A phenylalanine, set among leucines on the strands of the target, is the most distinctive residue of this binding site, whose loops carry several acidic side chains. The target is a ChrR-like cupin domain-containing protein from Hyphomicrobiales, and the binder is a nanobody. Every structure here is modelled, and every outcome is computed rather than measured.

Target sequence: MSTDMMSDILVKTTDLPWVPLAEGIDYRVLRTSAETGTWTVLLRAQAGSSFAKHRHLGPGEYFMVKGRMEYRAGSAVAGDYGYEPLDAVHEETNFTEYSELYFTNHGPVVFLDDDDNVTSILDHSVLTQLAAAHSSEAKTA

Starting nanobody: DVQLQASGGGSVQAGGSLRLSCVASQNLSIFDAVGWYRQVPGSQRERVALIFRGIGTYAGSVEGRFTISRDNAKNSIYLQMNNLKPEDSAVYYCRAFDYSGYWGQGTQVTVSS

In silico complex, binder last:
């Protein structure tokens, strides 16, 4: 009997906890992969919240479920899809309304101050650790 | 949520010293980066000093005069500022970086000639 490490998954997303990531921003972690560095989340953001300036060390893709996200490509609203190429640098990304989106990244996102000093790294391992730390709080039934 | 309260600002004569303190509401050890930044009205906020994964870096204008330190046991970040110059007058901010674009309140430092 062997364990198939490449099995299909089915995730009941409403059963997942909302994991705090930053001021006004929570994630539901759908999948992480140490092998590829890929991480996929549902994100919710309160109106007025933001992500700091950041660089993508792997391409990212998102699909807006609701709300409004403002960044250099424009205003993304419900039904919009966006692709963020490898090595893209985005200035501060702002959520002007309560927002929810699907977001997958094929590598780390490196956060920067205005002088381009590295201040944080968001990757698959951070998200795995955050999900593990919060799993007991979500299992209330 | 990490909440930080900066203190220790004030007025001082050129050549003087100040020590800024910043106390966090929660465990600072989980953050890769903590730092002090400053802003003069009409300018971008600039790095004064940053510790990233144990490595400290400084703006060139303060190198040799300012020293950043952190004490994780006290959830505190410090900036020792020596040989202050009028050009150091600014609002000073401390931060532990959590991916957001949010900046808390700062503390005013005023250096008179």
């Amino acid at each position: 009997m062997s364990t198939d490490m490449m099995s299909d998954i089915l995730v009941k997303t409403t059963d997942l906890p909302w994991v705090p990531l930053a001021e006004g921003i929570d994630y539901r972690v759908l999948r992480t992969s140490a092998e590829t560095g890929t991480w996929t989340v549902l994100l919710r953001a309160q109106a007025g919240s933001s992500f700091a300036k950041h660089r993508h060390l792997g391409p990212g893709e998102y699909f807006m479920v609701k709300g409004r996200m403002e960044y250099r490509a424009g205003s993304a609203v419900a039904g919009d899809y966006g692709y963020e190429p490898l090595d893209a640098v985005h200035e501060e990304t702002n959520f002007t309304e309560y927002s929810e989106l699907y977001f997958t990244n094929h590598g780390p996102v490196v956060f920067l101050d205005d002088d381009d000093n590295v201040t944080s790294i968001l990757d698959h391992s951070v998200l795995t650790q955050l999900a593990a730390a919060h799993s007991s709080e979500a299992k209330t039934a | 949520d990490v909440q930080l309260q900066a203190s220790g600002g004030g007025s001082v004569q050129a050549g003087g010293s100040l020590r800024l303190s910043c106390v966090a509401s929660q465990n600072l050890s989980i953050f890769d980066a903590v730092g002090w930044y400053r802003q003069v009205p009409g300018s971008q906020r600039e790095r004064v000093a940053l510790i990233f994964r144990g490595i400290g870096t400084y703006a060139g204008s303060v190198e040799g005069r300012f020293t950043i330190s952190r004490d994780n046991a006290k959830n505190s970040i410090y900036l020792q500022m020596n040989n202050l110059k009028p050009e150091d007058s600014a609002v000073y901010y401390c931060r532990a970086f959590d991916y957001s674009g949010y900046w808390g309140q700062g503390t005013q430092v005023t250096v008179s000639s």

Numbering runs sequentially along each chain, without an antibody scheme. At the start, the binder's Tyr99 in CDR3 rests against that phenylalanine, target Phe111, while its Phe52 in CDR2 lies across target Val118, Thr119 and Ile121. Each mutant is built on and compared with the reference, the best design so far. Substitutions always refer to the binder.

With F52I, is binding to the target tightened or loosened?

Prediction: Greatly loosened, by the look of it. The CDR2 ring covered target Val118, Thr119 and Ile121, and with isoleucine the binder has no reliable placement. A smaller, branched side chain probably cannot cover this stretch, however hydrophobic it is.

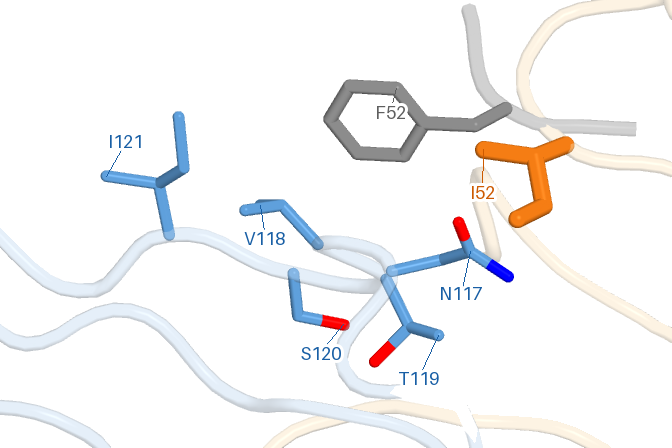
F52I beside target Val118, Thr119 and Ile121, with the old side chain gray, the new one orange and target residues blue. Here and below, any dashes link polar atoms that lie close in one sampled model; the text counts only contacts that most of the models share.

Does S100Q weaken the interaction between the binder and the target?

Prediction: No, the interaction tightens. Serine in CDR3 only grazed the target, whereas glutamine lies against target Ala22 and Ser50 and hydrogen-bonds to the backbones of Glu23 and Ser50. Its longer reach seems to matter. Elsewhere, binder Asp32 and Phe52 settle against target Ser120, and binder Arg53 bonds to the backbone of target Ile121, although binder Asp98 and Gly101 lose hydrogen bonds. S100Q is carried forward.

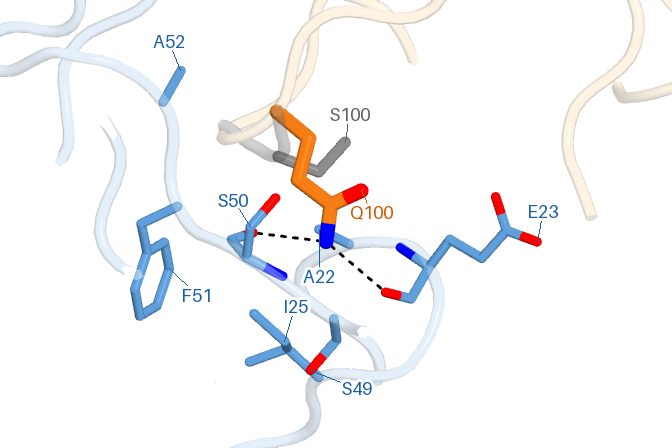
S100Q beside target Ala22, Glu23 and Ser50.

Compare D32Q/F97H/Q100V with the reference: which binds more tightly?

Prediction: The reference does, by far. Its Asp32 in CDR1 hydrogen-bonds to target Ser120, its Phe97 in CDR3 leans on target Asp113 and Thr119, and its Gln100 bonds to the target's backbone. The mutant finds no convincing fit. Valine cannot replace glutamine's hydrogen bonds, but any of the three substitutions could be responsible.

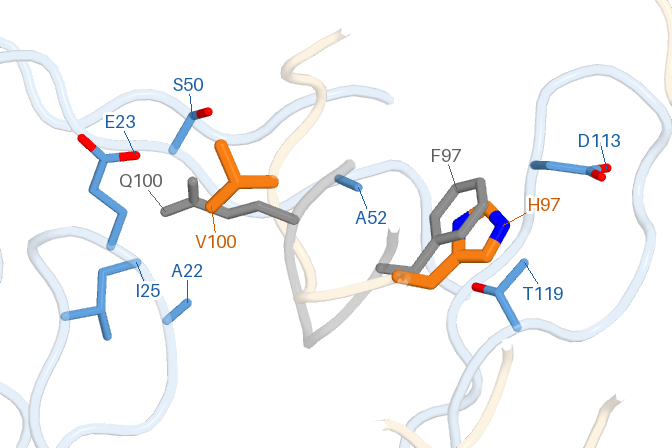
Q100V and F97H with target Ala22, Glu23, Ser50, Asp113 and Thr119.

If the D98Q mutant were made, would it lose grip on the target?

Prediction: Yes, its grip would loosen sharply. Asp98 in CDR3 sat against target Ala22, and with glutamine the complex becomes uncertain. The longer side chain may fit the loop poorly, though the old contact hardly explains so large a loss.

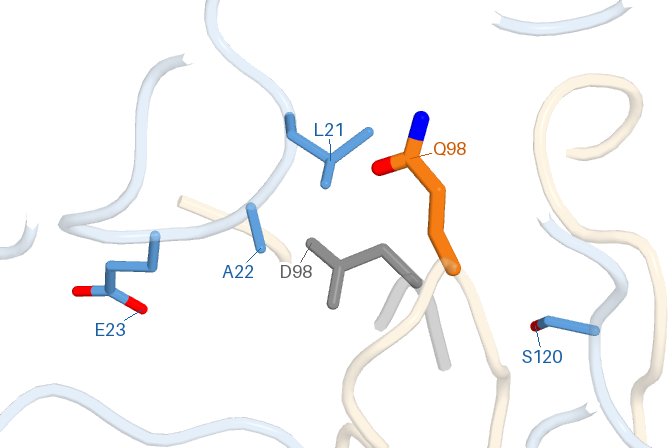
D98Q near target Leu21, Ala22, Glu23 and Ser120.

How does F52Y look for binding?

Prediction: Very poor; binding deteriorates badly. Binder Phe52 spanned target Val118 through Ile121, and adding just a hydroxyl leaves no dependable binding arrangement. The surface may offer that polar tip neither room nor a partner.

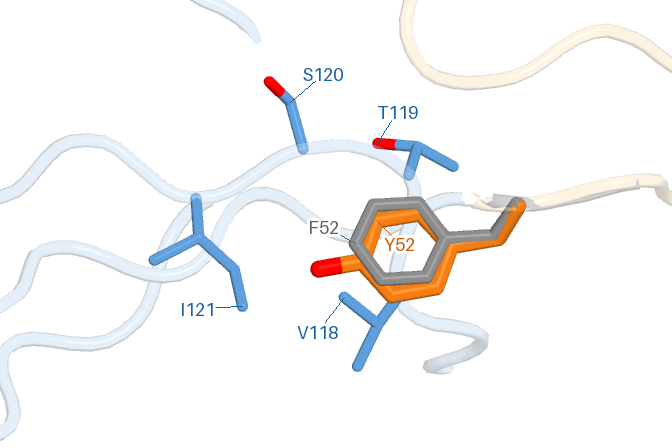
F52Y laid onto the earlier design's pose, beside target Val118 through Ile121.

With L50F, is binding tightened or loosened?

Prediction: Loosened, it appears. Leu50 in the binder's CDR2 merely brushed target Asn117, Val118 and Thr119, while phenylalanine presses against Thr119. The contacts do not explain the loss, and they show that closer packing need not improve a design.

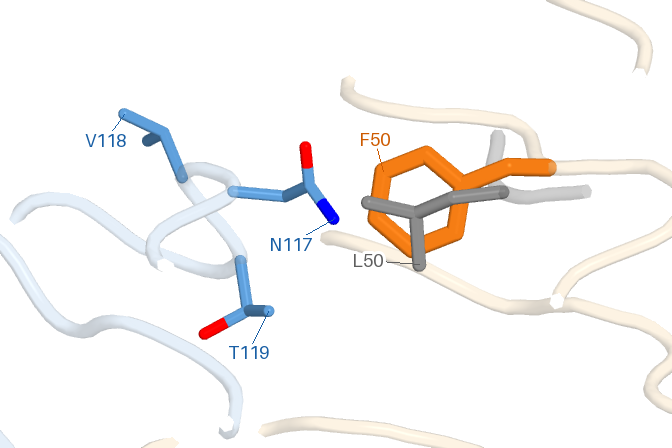
L50F beside target Asn117, Val118 and Thr119.

Does D32Y weaken the interaction?

Prediction: Yes, it weakens it severely. The CDR1 aspartate touched and hydrogen-bonded to target Ser120, and the tyrosine mutant cannot be placed with confidence. A bulky ring is probably too large for this close polar contact.

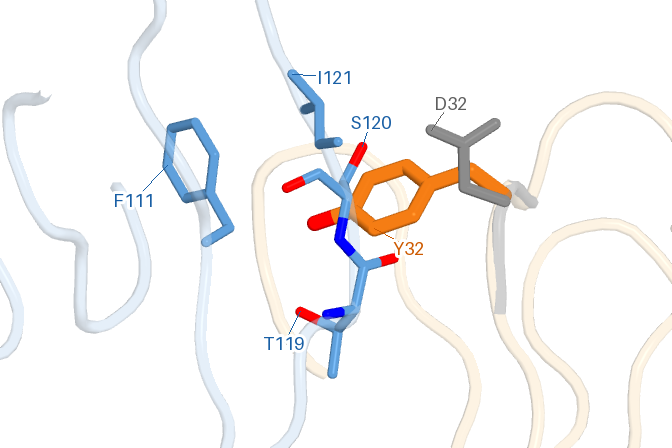
D32Y laid onto the earlier design's pose, near target Phe111, Thr119, Ser120 and Ile121.

Between D32A and the reference, which holds the target more tightly?

Prediction: The reference, by a wide margin. Alanine cannot supply a side-chain hydrogen bond to target Ser120, and no trustworthy complex emerges. Since small and large replacements both fail, this position seems to need a polar group at a suitable distance.

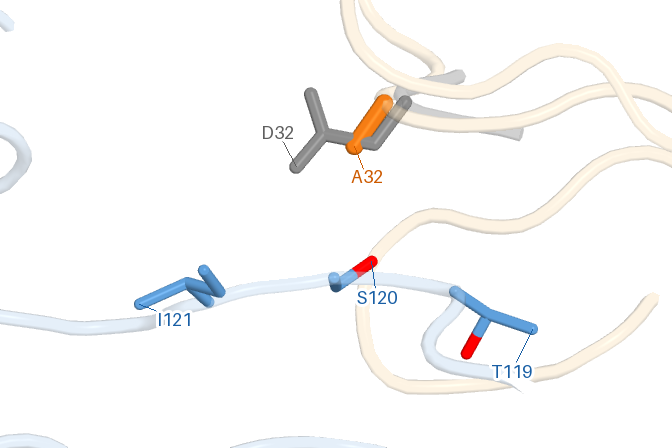
D32A beside target Thr119, Ser120 and Ile121.

Would the R95F/F97R/Y99L mutant lose grip on the target?

Prediction: Yes, its grip would loosen greatly. In the reference's CDR3, Arg95 skims target Asp113, Phe97 meets target Asp113 and Thr119, and Tyr99 nestles among target Leu21, Phe51, Phe111, Ser120 and Leu122. The mutant has no settled position. Removing two packed rings is a plausible cause, though the substitutions' effects cannot be separated.

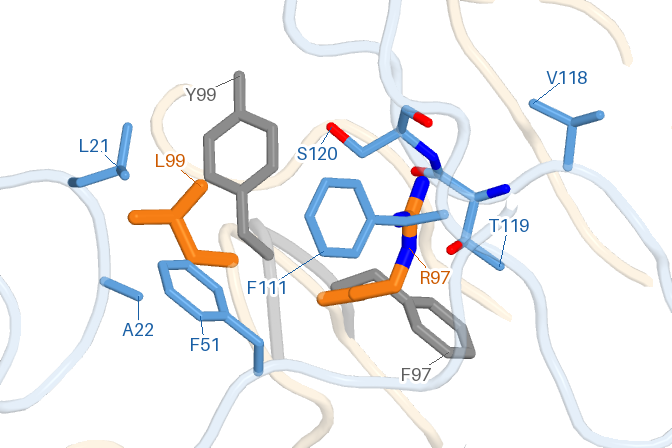
Y99L and F97R laid onto the earlier design's pose, with target Leu21, Phe51, Phe111 and Thr119.

How does F97T look for binding?

Prediction: Poor; binding falls steeply. The CDR3 ring lay against target Asp113 and Thr119, and with threonine the binder's placement is doubtful. Threonine is probably too short to fill the same space.

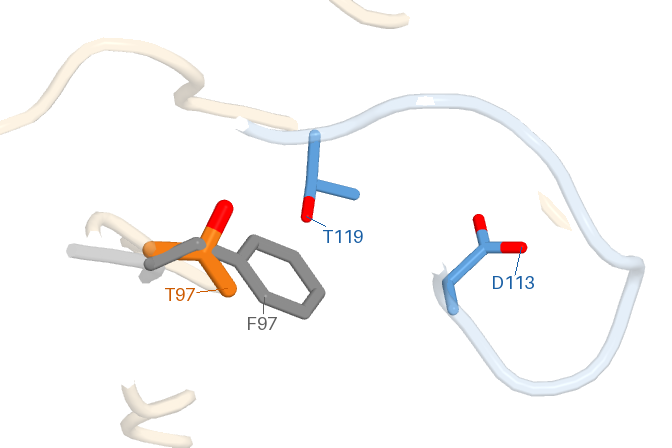
F97T beside target Asp113 and Thr119.

With Q100W, is binding to the target tightened or loosened?

Prediction: Much loosened, by the look of it. Binder Gln100 bonded to the backbones of target Glu23 and Ser50, and tryptophan yields no credible fit. Its rigid ring presumably cannot imitate a slender amide that both donates and accepts hydrogen bonds.

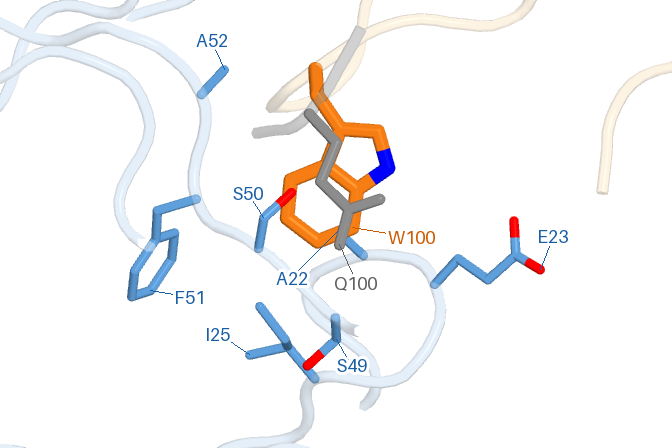
Q100W near target Ala22, Glu23, Ser50 and Ala52.

Does D32H/Y99F weaken the interaction?

Prediction: No, the interaction tightens. Histidine keeps aspartate's packing and hydrogen bond with target Ser120, suggesting that a negative charge is unnecessary there. Phenylalanine keeps tyrosine's contacts with target Leu21, Phe111, Ser120 and Leu122 and its backbone bond to target Ala52. Packing against target Phe51 disappears, as does binder Arg53's bond to target Ile121. Shedding a hydroxyl may suit this largely hydrophobic patch, but neither substitution can be credited alone. Both join the reference.

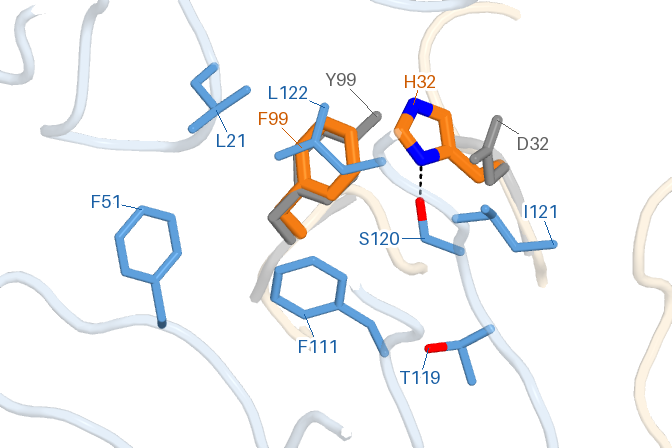
Y99F and D32H with target Leu21, Phe111, Ser120 and Leu122.

Compare F52T/Q100D with the reference: which binds more tightly?

Prediction: The reference does, overwhelmingly. The mutant gives up the ring over target Val118 through Ile121 and the amide that reaches the backbones of target Glu23 and Ser50, and its binding mode is unresolved. Threonine covers less surface, and aspartate could be repelled by Glu23, so either may contribute.

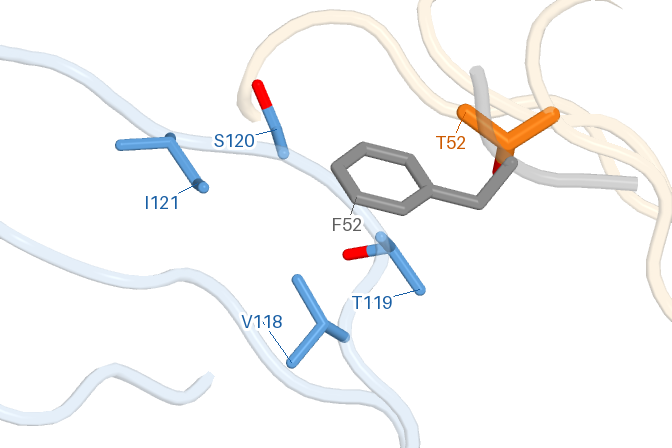
F52T laid onto the earlier design's pose, alongside target Val118 through Ile121.

If I55R/G56A/D98T were made, would it lose grip on the target?

Prediction: No, its grip would tighten. CDR2 positions 55 and 56 make no lasting target contact before or after. Binder position 98 trades packing against target Ala22 for a backbone hydrogen bond to target Ser120. The binder's Asp1 also no longer sits near the like-charged target Glu23, which may relieve repulsion. Meanwhile, binder Phe97 loses contact with target Asp113, and binder Gln100 loses its bond to target Ser50. The gain cannot be assigned to one substitution, and all three are kept.

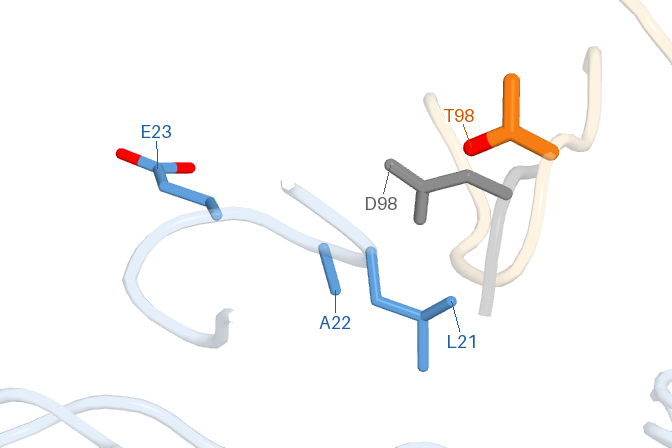
D98T near target Leu21, Ala22 and Glu23.

How does Q100W look for binding on this updated reference?

Prediction: Very poor; binding deteriorates greatly. Tryptophan now lies against target Ala22 and Ala52, but glutamine's hydrogen bond to the backbone of target Glu23 is gone. The packing apparently does not make up for that polar contact.

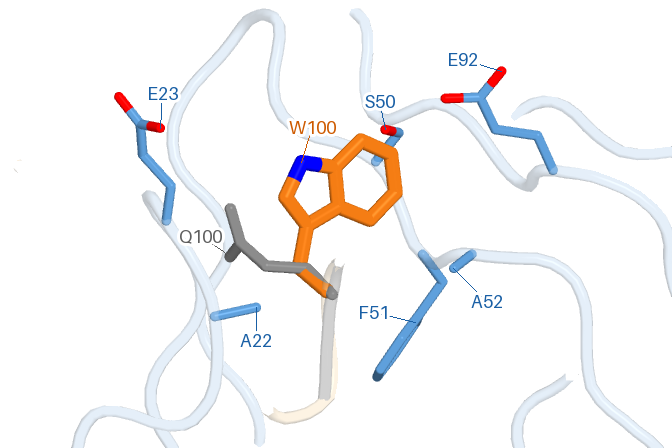
Q100W with target Ala22, Glu23 and Ala52.

The best design overall is D32H/I55R/G56A/D98T/Y99F/S100Q, which is predicted to bind far better than the starting nanobody and has a confidently modelled interface.

Final nanobody: DVQLQASGGGSVQAGGSLRLSCVASQNLSIFHAVGWYRQVPGSQRERVALIFRGRATYAGSVEGRFTISRDNAKNSIYLQMNNLKPEDSAVYYCRAFTFQGYWGQGTQVTVSS

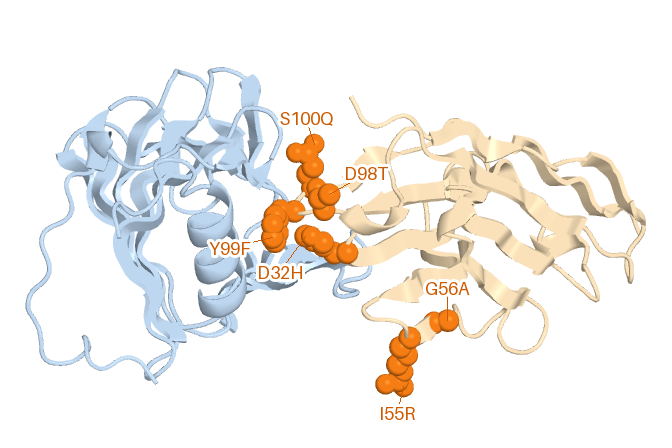
The whole final complex, with the target pale blue, the binder pale orange and side chains that differ from the start as orange spheres.

The predictions favor a binder that lays aromatic rings along the target's strand from Thr119 to Leu122. Binder Phe52 covers target Val118 through Ile121, binder Phe97 rests on target Thr119, and binder Phe99 fills the patch around target Leu21, Phe111 and Leu122. Hydrogen bonds surround these rings: binder His32 and the backbone of Thr98 engage target Ser120, and binder Gln100 reaches the backbone of target Glu23. The framework's Tyr37 and Arg47, never varied, bond to the target loop carrying Asp113, Asp115 and Asn117.

On the binder, the predictions argue against isoleucine or tyrosine at 52, threonine at 97, alanine or tyrosine at 32, and extra aromatic bulk at 50 or 100. They favor phenylalanine at the three packing positions, and polar side chains of suitable reach at 32 and 100.